The target was the bacterial flagellar hook-length control protein FliK.

Target sequence: MALRLSTGLRNMLLGTSSFKTIMQNGVIRIFPGVQPASADDGEGASPLLEITVSSGAFTPGTPTNGLNFAAPSAGACAKASGEVWSGAATTSGTAGWFRFYANDRTAGADTSHARFDGSVSTSGAQLNMSSTAITAGATTTIDSFVVTMPAS

Starting nanobody, numbered sequentially along the chain: EVQLVESGGGLVQPGGSLRLSCAASGRLEDVLSMGWYRQAPGKGRELVAGIVIVFGSTGYADSVKGRFTISRDNAKNTLYLQMNSLRPEDTAVYYCAFQFEDRDNPDDDFGQYWGQGTLVTVSS

Co-folded model of the target and the binder:
Amino acid sequence: MALRLSTGLRNMLLGTSSFKTIMQNGVIRIFPGVQPASADDGEGASPLLEITVSSGAFTPGTPTNGLNFAAPSAGACAKASGEVWSGAATTSGTAGWFRFYANDRTAGADTSHARFDGSVSTSGAQLNMSSTAITAGATTTIDSFVVTMPAS
Amino acid sequence: EVQLVESGGGLVQPGGSLRLSCAASGRLEDVLSMGWYRQAPGKGRELVAGIVIVFGSTGYADSVKGRFTISRDNAKNTLYLQMNSLRPEDTAVYYCAFQFEDRDNPDDDFGQYWGQGTLVTVSS
Repeated sequence: MALRLSTGLRNMLLGTSSFKTIMQNGVIRIFPGVQPASADDGEGASPLLEITVSSGAFTPGTPTNGLNFAAPSAGACAKASGEVWSGAATTSGTAGWFRFYANDRTAGADTSHARFDGSVSTSGAQLNMSSTAITAGATTTIDSFVVTMPAS
Repeated sequence: EVQLVESGGGLVQPGGSLRLSCAASGRLEDVLSMGWYRQAPGKGRELVAGIVIVFGSTGYADSVKGRFTISRDNAKNTLYLQMNSLRPEDTAVYYCAFQFEDRDNPDDDFGQYWGQGTLVTVSS
């Protein structure tokens, strides 16, 4: 199934800039439980971990340790190959869904800021992991991540 | 080629203020973000403050929030750091850095330029 884009991200894509530039230096949060009905909804739960470059601290408003995509090819943007996307879990749990935030990392209910979300599983999800079991203190690494713009 | 030159460092007493400048020259199209970093003797380089242009947003390390302000003047291609209420632990070499989109490198979409640094010493 496709990623779900916030209203803010959709508006910016239509009127402001490219997906890659809008989502520059971003961050992923991984959550337990069920994905909210909309990417405009607040998180609803505390994240299990936050994914940054090399598990570094993420500071909204700065480029430090933010996640970036490679140049688009064949209608898709993939994780920049030179980046290690990882984070140490603060809480144990079962990963159920994720949200990718633009650099401003707006967490609450919101219709103006860019973010998107999807499900987490071992297969068939928008973010597939070797295991969805998250252990506090352990590091999770995302080896591949691709966003595709549909041709139709 | 982008060149960054920091200035405005110096010796100041605790509680004092300094304003750092970072003058940018060269090919400045595609600059996406910019920031100030610092490195104290024997320590690693750490974030101080940044700007992400697409959002017009700024960010600060917790240690400087409320005391430091980052700003820029697009007409002069200059980045500023206003440092107030300075403390001895703010002593460091301060560097500016600009991040740009490198359209010629498909594996590394963002390049980064650094200045050579300006020393700030806070002591009685």

Every structure and binding outcome here was computed, not measured.

## Mutant 1

The swaps evaluated were serine 33 to phenylalanine, isoleucine 51 to leucine, valine 52 to isoleucine and serine 57 to phenylalanine, and predicted binding was far looser than at the start. Originally, binder Ser33 lay against target Pro63, and binder Val52 against target Gln24, Gly61, Thr62 and Asn103. Added bulk may have crowded these sites, but no reliable complex emerged. The starting nanobody remained the working design.

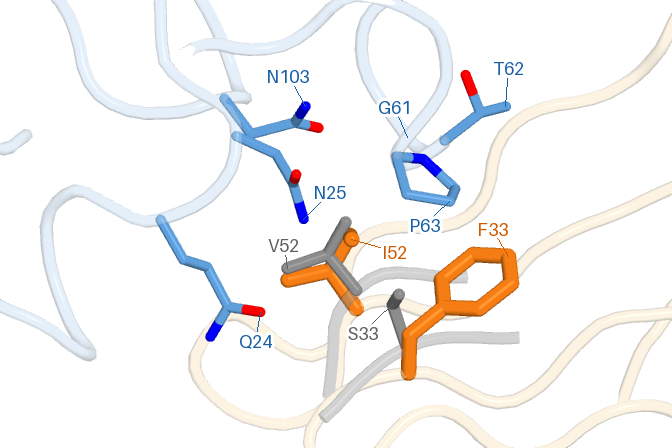
Valine 52 to isoleucine and serine 33 to phenylalanine (old side chains gray, new orange) near target Gln24 and Pro63 (blue). Dashes in these pictures mark polar contacts in a single prediction; the description keeps to bonds found in a majority of the models.

## Mutant 2

With leucine 32 to isoleucine, glycine 50 to tyrosine, serine 57 to isoleucine and aspartate 107 to arginine, predicted binding weakened greatly. All four positions had only grazed the target. Tyrosine possibly lacked room beside target Gly61 and Thr62, though the mutant's placement was uncertain.

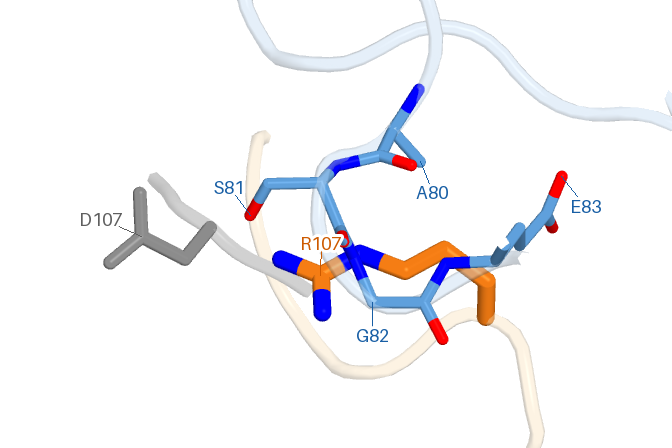
Aspartate 107 to arginine, overlaid on the earlier pose, near target Ala80 and Ser81.

## Mutant 3

The valine 54 to isoleucine mutant looked, in the model, like a far better binder than the working design. In CDR2, valine had rested on target Thr21; isoleucine also reached target Met12 and Ile22. Its extra carbon probably filled a hydrophobic space among these helical residues. This became the working design.

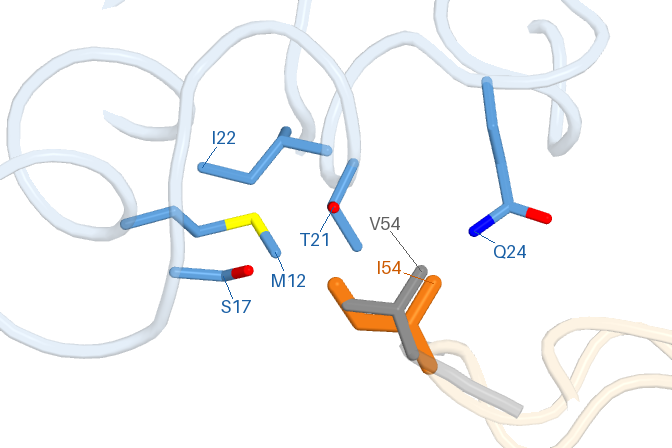
Valine 54 to isoleucine near target Met12, Thr21 and Ile22.

## Mutant 4

Swapping leucine 32 to arginine, serine 57 to arginine, glycine 59 to alanine and aspartate 107 to glutamate sharply weakened predicted binding. The old contacts were marginal and no dependable complex was found, leaving the loss unexplained.

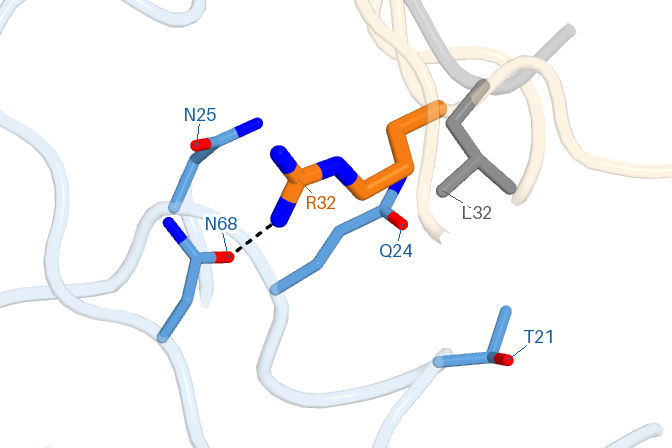
Leucine 32 to arginine near target Thr21 and Gln24.

## Mutant 5

In the model, isoleucine 51 to valine, phenylalanine 55 to tyrosine, serine 57 to phenylalanine and threonine 58 to proline appeared to leave the nanobody better at binding.

Binder Tyr55 kept the ring's contacts with target Met12, Ala102 and Asn103 and added a hydrogen bond to the backbone of target Ile22. Binder Phe57 covered target Pro60, Gly61 and Asp104, where serine had only brushed Gly61. Contacts at binder positions 51 and 58 were unchanged. The new hydroxyl and the broad ring plausibly both helped, though this mutant could not separate them. All four swaps entered the working design.

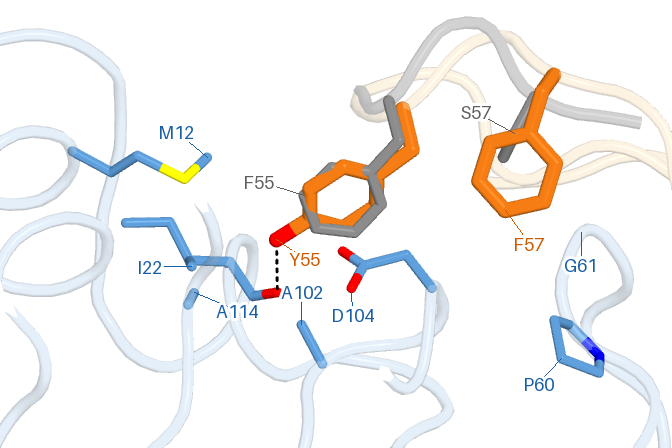
Phenylalanine 55 to tyrosine and serine 57 to phenylalanine near target Ile22, Pro60 and Asp104.

## Mutant 6

The mutant carrying serine 33 to phenylalanine, isoleucine 54 to valine, glutamine 99 to asparagine and glutamate 101 to aspartate, modelled with the target, was seemingly a much weaker binder. Binder Gln99 had hydrogen-bonded to target Asn25, and binder Glu101 had formed a salt bridge with target Lys20. Shorter side chains may have fallen short, compounding the loss of Ile54, but no trustworthy pose showed this.

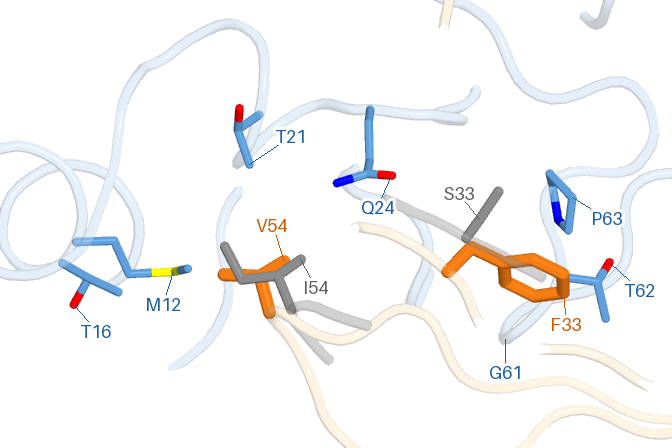
Isoleucine 54 to valine and serine 33 to phenylalanine near target Thr21 and Pro63.

## Mutant 7

Under evaluation were valine 51 to serine, isoleucine 54 to leucine, proline 58 to alanine and phenylalanine 110 to leucine, and the result was a looser predicted binder. Binder Ser51 kept a backbone hydrogen bond with target Gly61, and binder Leu54 met target Thr21 and Ile22. Binder Leu110 retained target Asn68 but lost target Lys20 and Gln24, so the missing ring may have contributed.

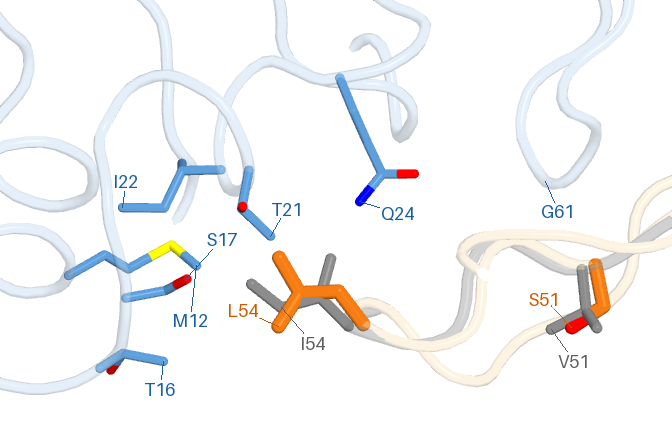
Isoleucine 54 to leucine and valine 51 to serine near target Ile22 and Gly61.

## Mutant 8

With leucine 32 to isoleucine, phenylalanine 57 to tryptophan, proline 58 to arginine and glycine 59 to isoleucine, computed binding fell steeply. Binder residues 57 to 59 had run alongside target Pro60 and Gly61. Enlarging all three perhaps overfilled that space, although the mutant could not be placed reliably.

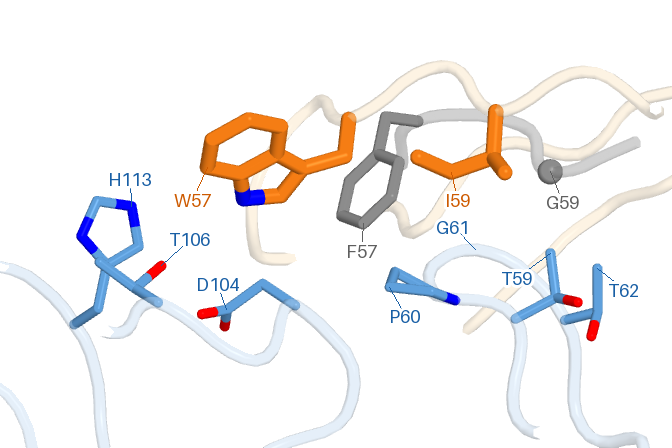
Phenylalanine 57 to tryptophan and glycine 59 to isoleucine near target Pro60 and Gly61.

## Mutant 9

The mutant combining glycine 50 to phenylalanine, valine 51 to glutamine, valine 52 to tyrosine and tyrosine 55 to histidine looked like a far worse binder in the prediction. Binder Phe50 leaned on target Thr62 and Pro63, and binder Tyr52 hydrogen-bonded to target Asn25. However, binder Ser33, Tyr37 and Gln51 lost target Pro63, Thr64 and Gly61 respectively, and histidine gave up tyrosine's packing partners. The new rings seemingly gained contacts by disturbing existing ones.

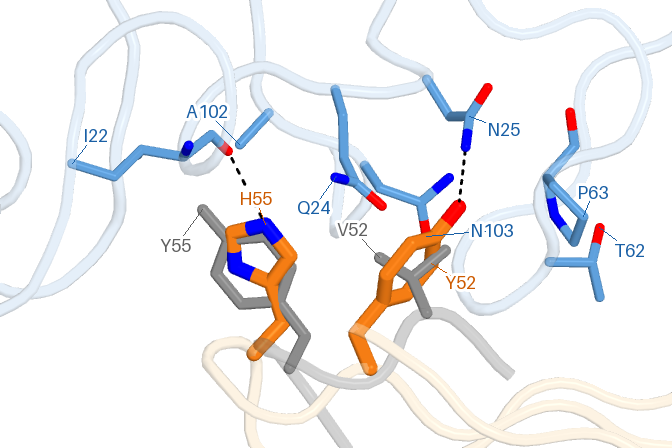
Valine 52 to tyrosine and tyrosine 55 to histidine near target Ile22, Asn25 and Asn103.

## Mutant 10

Swapping valine 51 to leucine, isoleucine 54 to valine, phenylalanine 57 to threonine and glutamine 99 to leucine greatly weakened modelled binding. The smaller binder residues Val54 and Thr57 only skimmed the target, and leucine's nonpolar side chain could not replace glutamine's hydrogen bond to target Asn25. These losses probably added up.

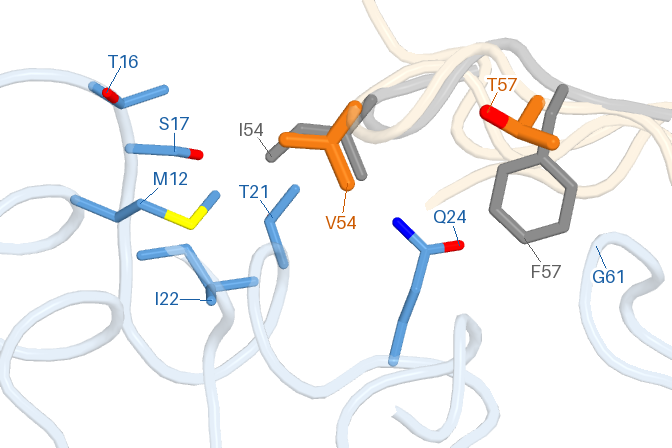
Isoleucine 54 to valine and phenylalanine 57 to threonine near target Ile22 and Gly61.

## Mutant 11

In the model, valine 51 to alanine appeared to leave the nanobody worse at binding. The backbone hydrogen bond with target Gly61 survived, so the contacts did not explain the decline. Valine may have supported CDR2 from within.

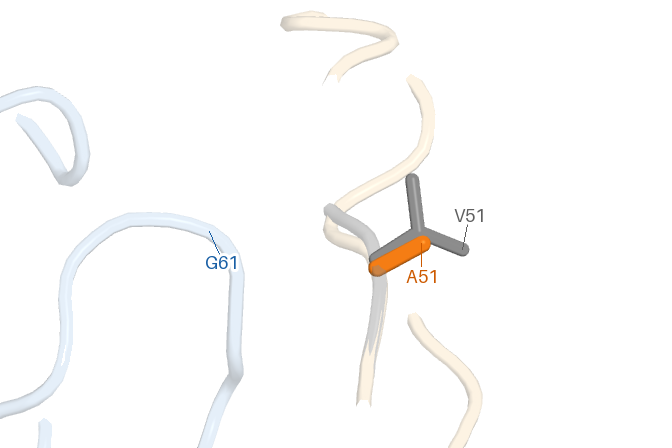
Valine 51 to alanine near target Gly61.

## Mutant 12

The glycine 50 to arginine mutant, modelled with the target, was seemingly a far weaker binder. Glycine had lightly touched target Gly61, Thr62 and Pro63, while arginine yielded no credible complex. A long, charged side chain probably could not fit against this loop.

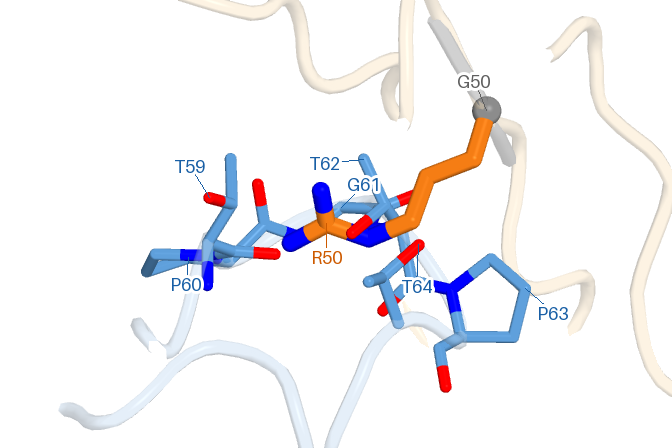
Glycine 50 to arginine, overlaid on the earlier pose, near target Gly61, Thr62 and Pro63.

## Mutant 13

The swaps tested were leucine 32 to phenylalanine, tyrosine 55 to phenylalanine, glutamate 101 to aspartate and phenylalanine 110 to leucine, and expected binding was much looser. The pose was unresolved. Possible causes were removing the hydroxyl that faced target Ile22 and shrinking two partners of target Lys20.

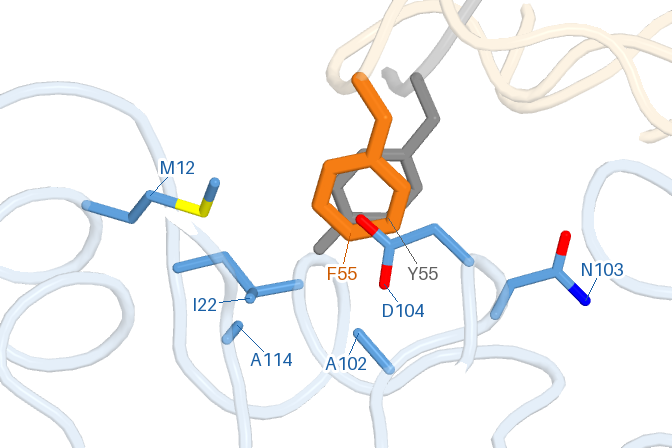
Tyrosine 55 to phenylalanine near target Met12, Ile22 and Ala102.

## Mutant 14

With valine 52 to threonine, predicted binding weakened severely. Threonine added hydrogen bonds to target Asn103 and the target Gly61 backbone, but lost valine's packing against target Thr62 and Asn103. Because the two side chains are similar in shape, this suggested that the site favored nonpolar surface over extra hydrogen bonds.

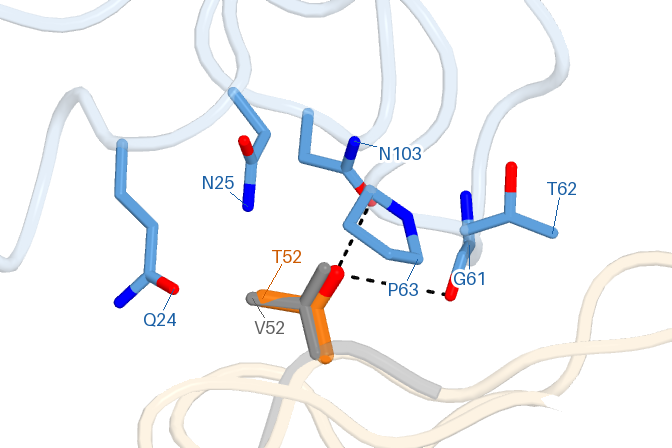
Valine 52 to threonine near target Gly61, Thr62 and Asn103.

## Mutant 15

The mutant with valine 52 to isoleucine, tyrosine 55 to valine, proline 58 to isoleucine and aspartate 109 to asparagine looked like a far worse binder when modelled. It lacked the ring that had met target Met12 and a charge that had paired with target Lys20. Either could have mattered, but no convincing arrangement was found.

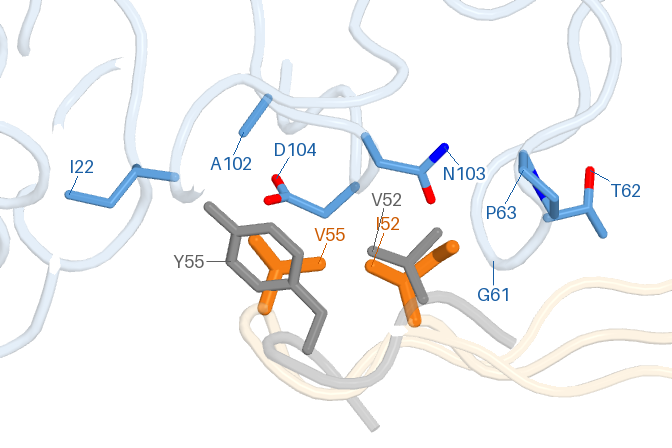
Valine 52 to isoleucine and tyrosine 55 to valine near target Ile22, Thr62 and Asn103.

## Mutant 16

Swapping tyrosine 55 to histidine weakened predicted binding. Histidine preserved the hydrogen bond to the target Ile22 backbone but no longer pressed against target Met12, Ala102 and Asn103. Contacts gained elsewhere apparently did not make up for its smaller, more polar ring.

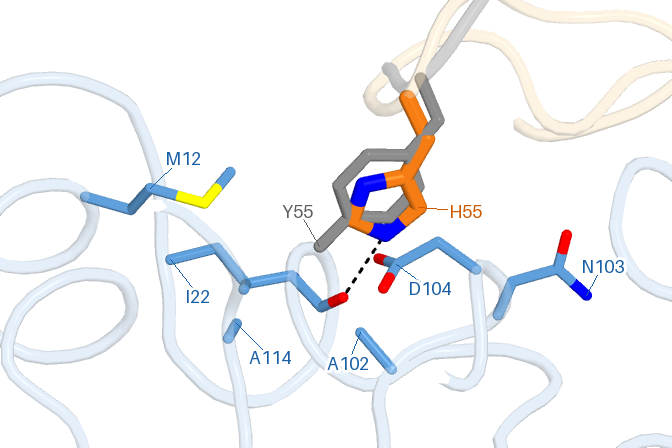
Tyrosine 55 to histidine near target Met12, Ile22 and Asn103.

## Mutant 17

In the model, leucine 32 to asparagine, glutamine 99 to threonine, proline 106 to methionine and phenylalanine 110 to threonine appeared to leave a worse binder. Binder Asn32 settled against target Gln24, but none of the three new CDR3 residues held a steady contact. The threonines were probably too short to reach target Asn25 and Asn68.

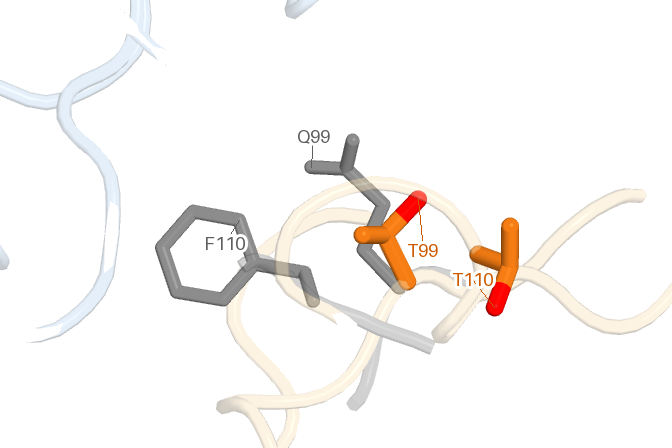
Phenylalanine 110 to threonine and glutamine 99 to threonine, with the old binder overlaid on the new pose and no target residue near enough to draw.

## What the predictions favored

The best design was mutant 5, predicted to bind far better than the start, with a confidently modelled interface. It carried Ile54 from mutant 3, plus Val51, Tyr55, Phe57 and Pro58.

Final sequence: EVQLVESGGGLVQPGGSLRLSCAASGRLEDVLSMGWYRQAPGKGRELVAGVVIIYGFPGYADSVKGRFTISRDNAKNTLYLQMNSLRPEDTAVYYCAFQFEDRDNPDDDFGQYWGQGTLVTVSS

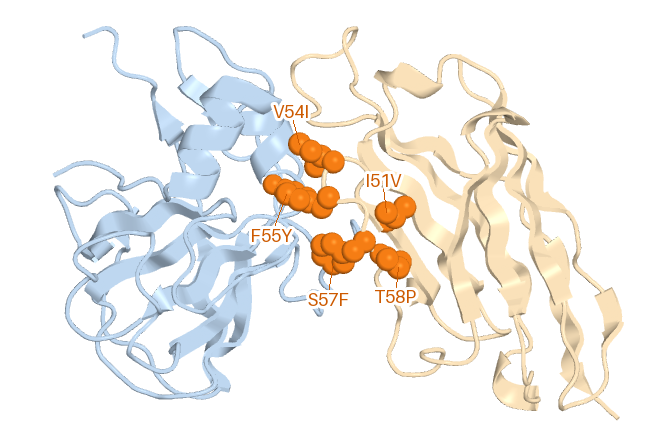
The final complex, with the target pale blue, the binder pale orange and side chains changed from the start as orange spheres.

The predictions favored a binder lying closely along the target loop from Thr59 to Thr64, held by binder Ser33, framework Tyr37 and Leu47, and backbone hydrogen bonds at binder positions 51 and 52. Single swaps in CDR2 supported valine at 51, nonpolar valine at 52, isoleucine at 54 against target Ile22, and tyrosine at 55 for both packing and hydrogen bonding.

Less certainly, since they changed only in combination, the favored binder residues included aromatic Phe57 and Phe110, Gln99 reaching target Asn25, and acidic Glu101 and Asp109 beside target Lys20. In the binder, the predictions argued against bulk at 50, polarity at 52 and smaller side chains at 51, 54 or 55.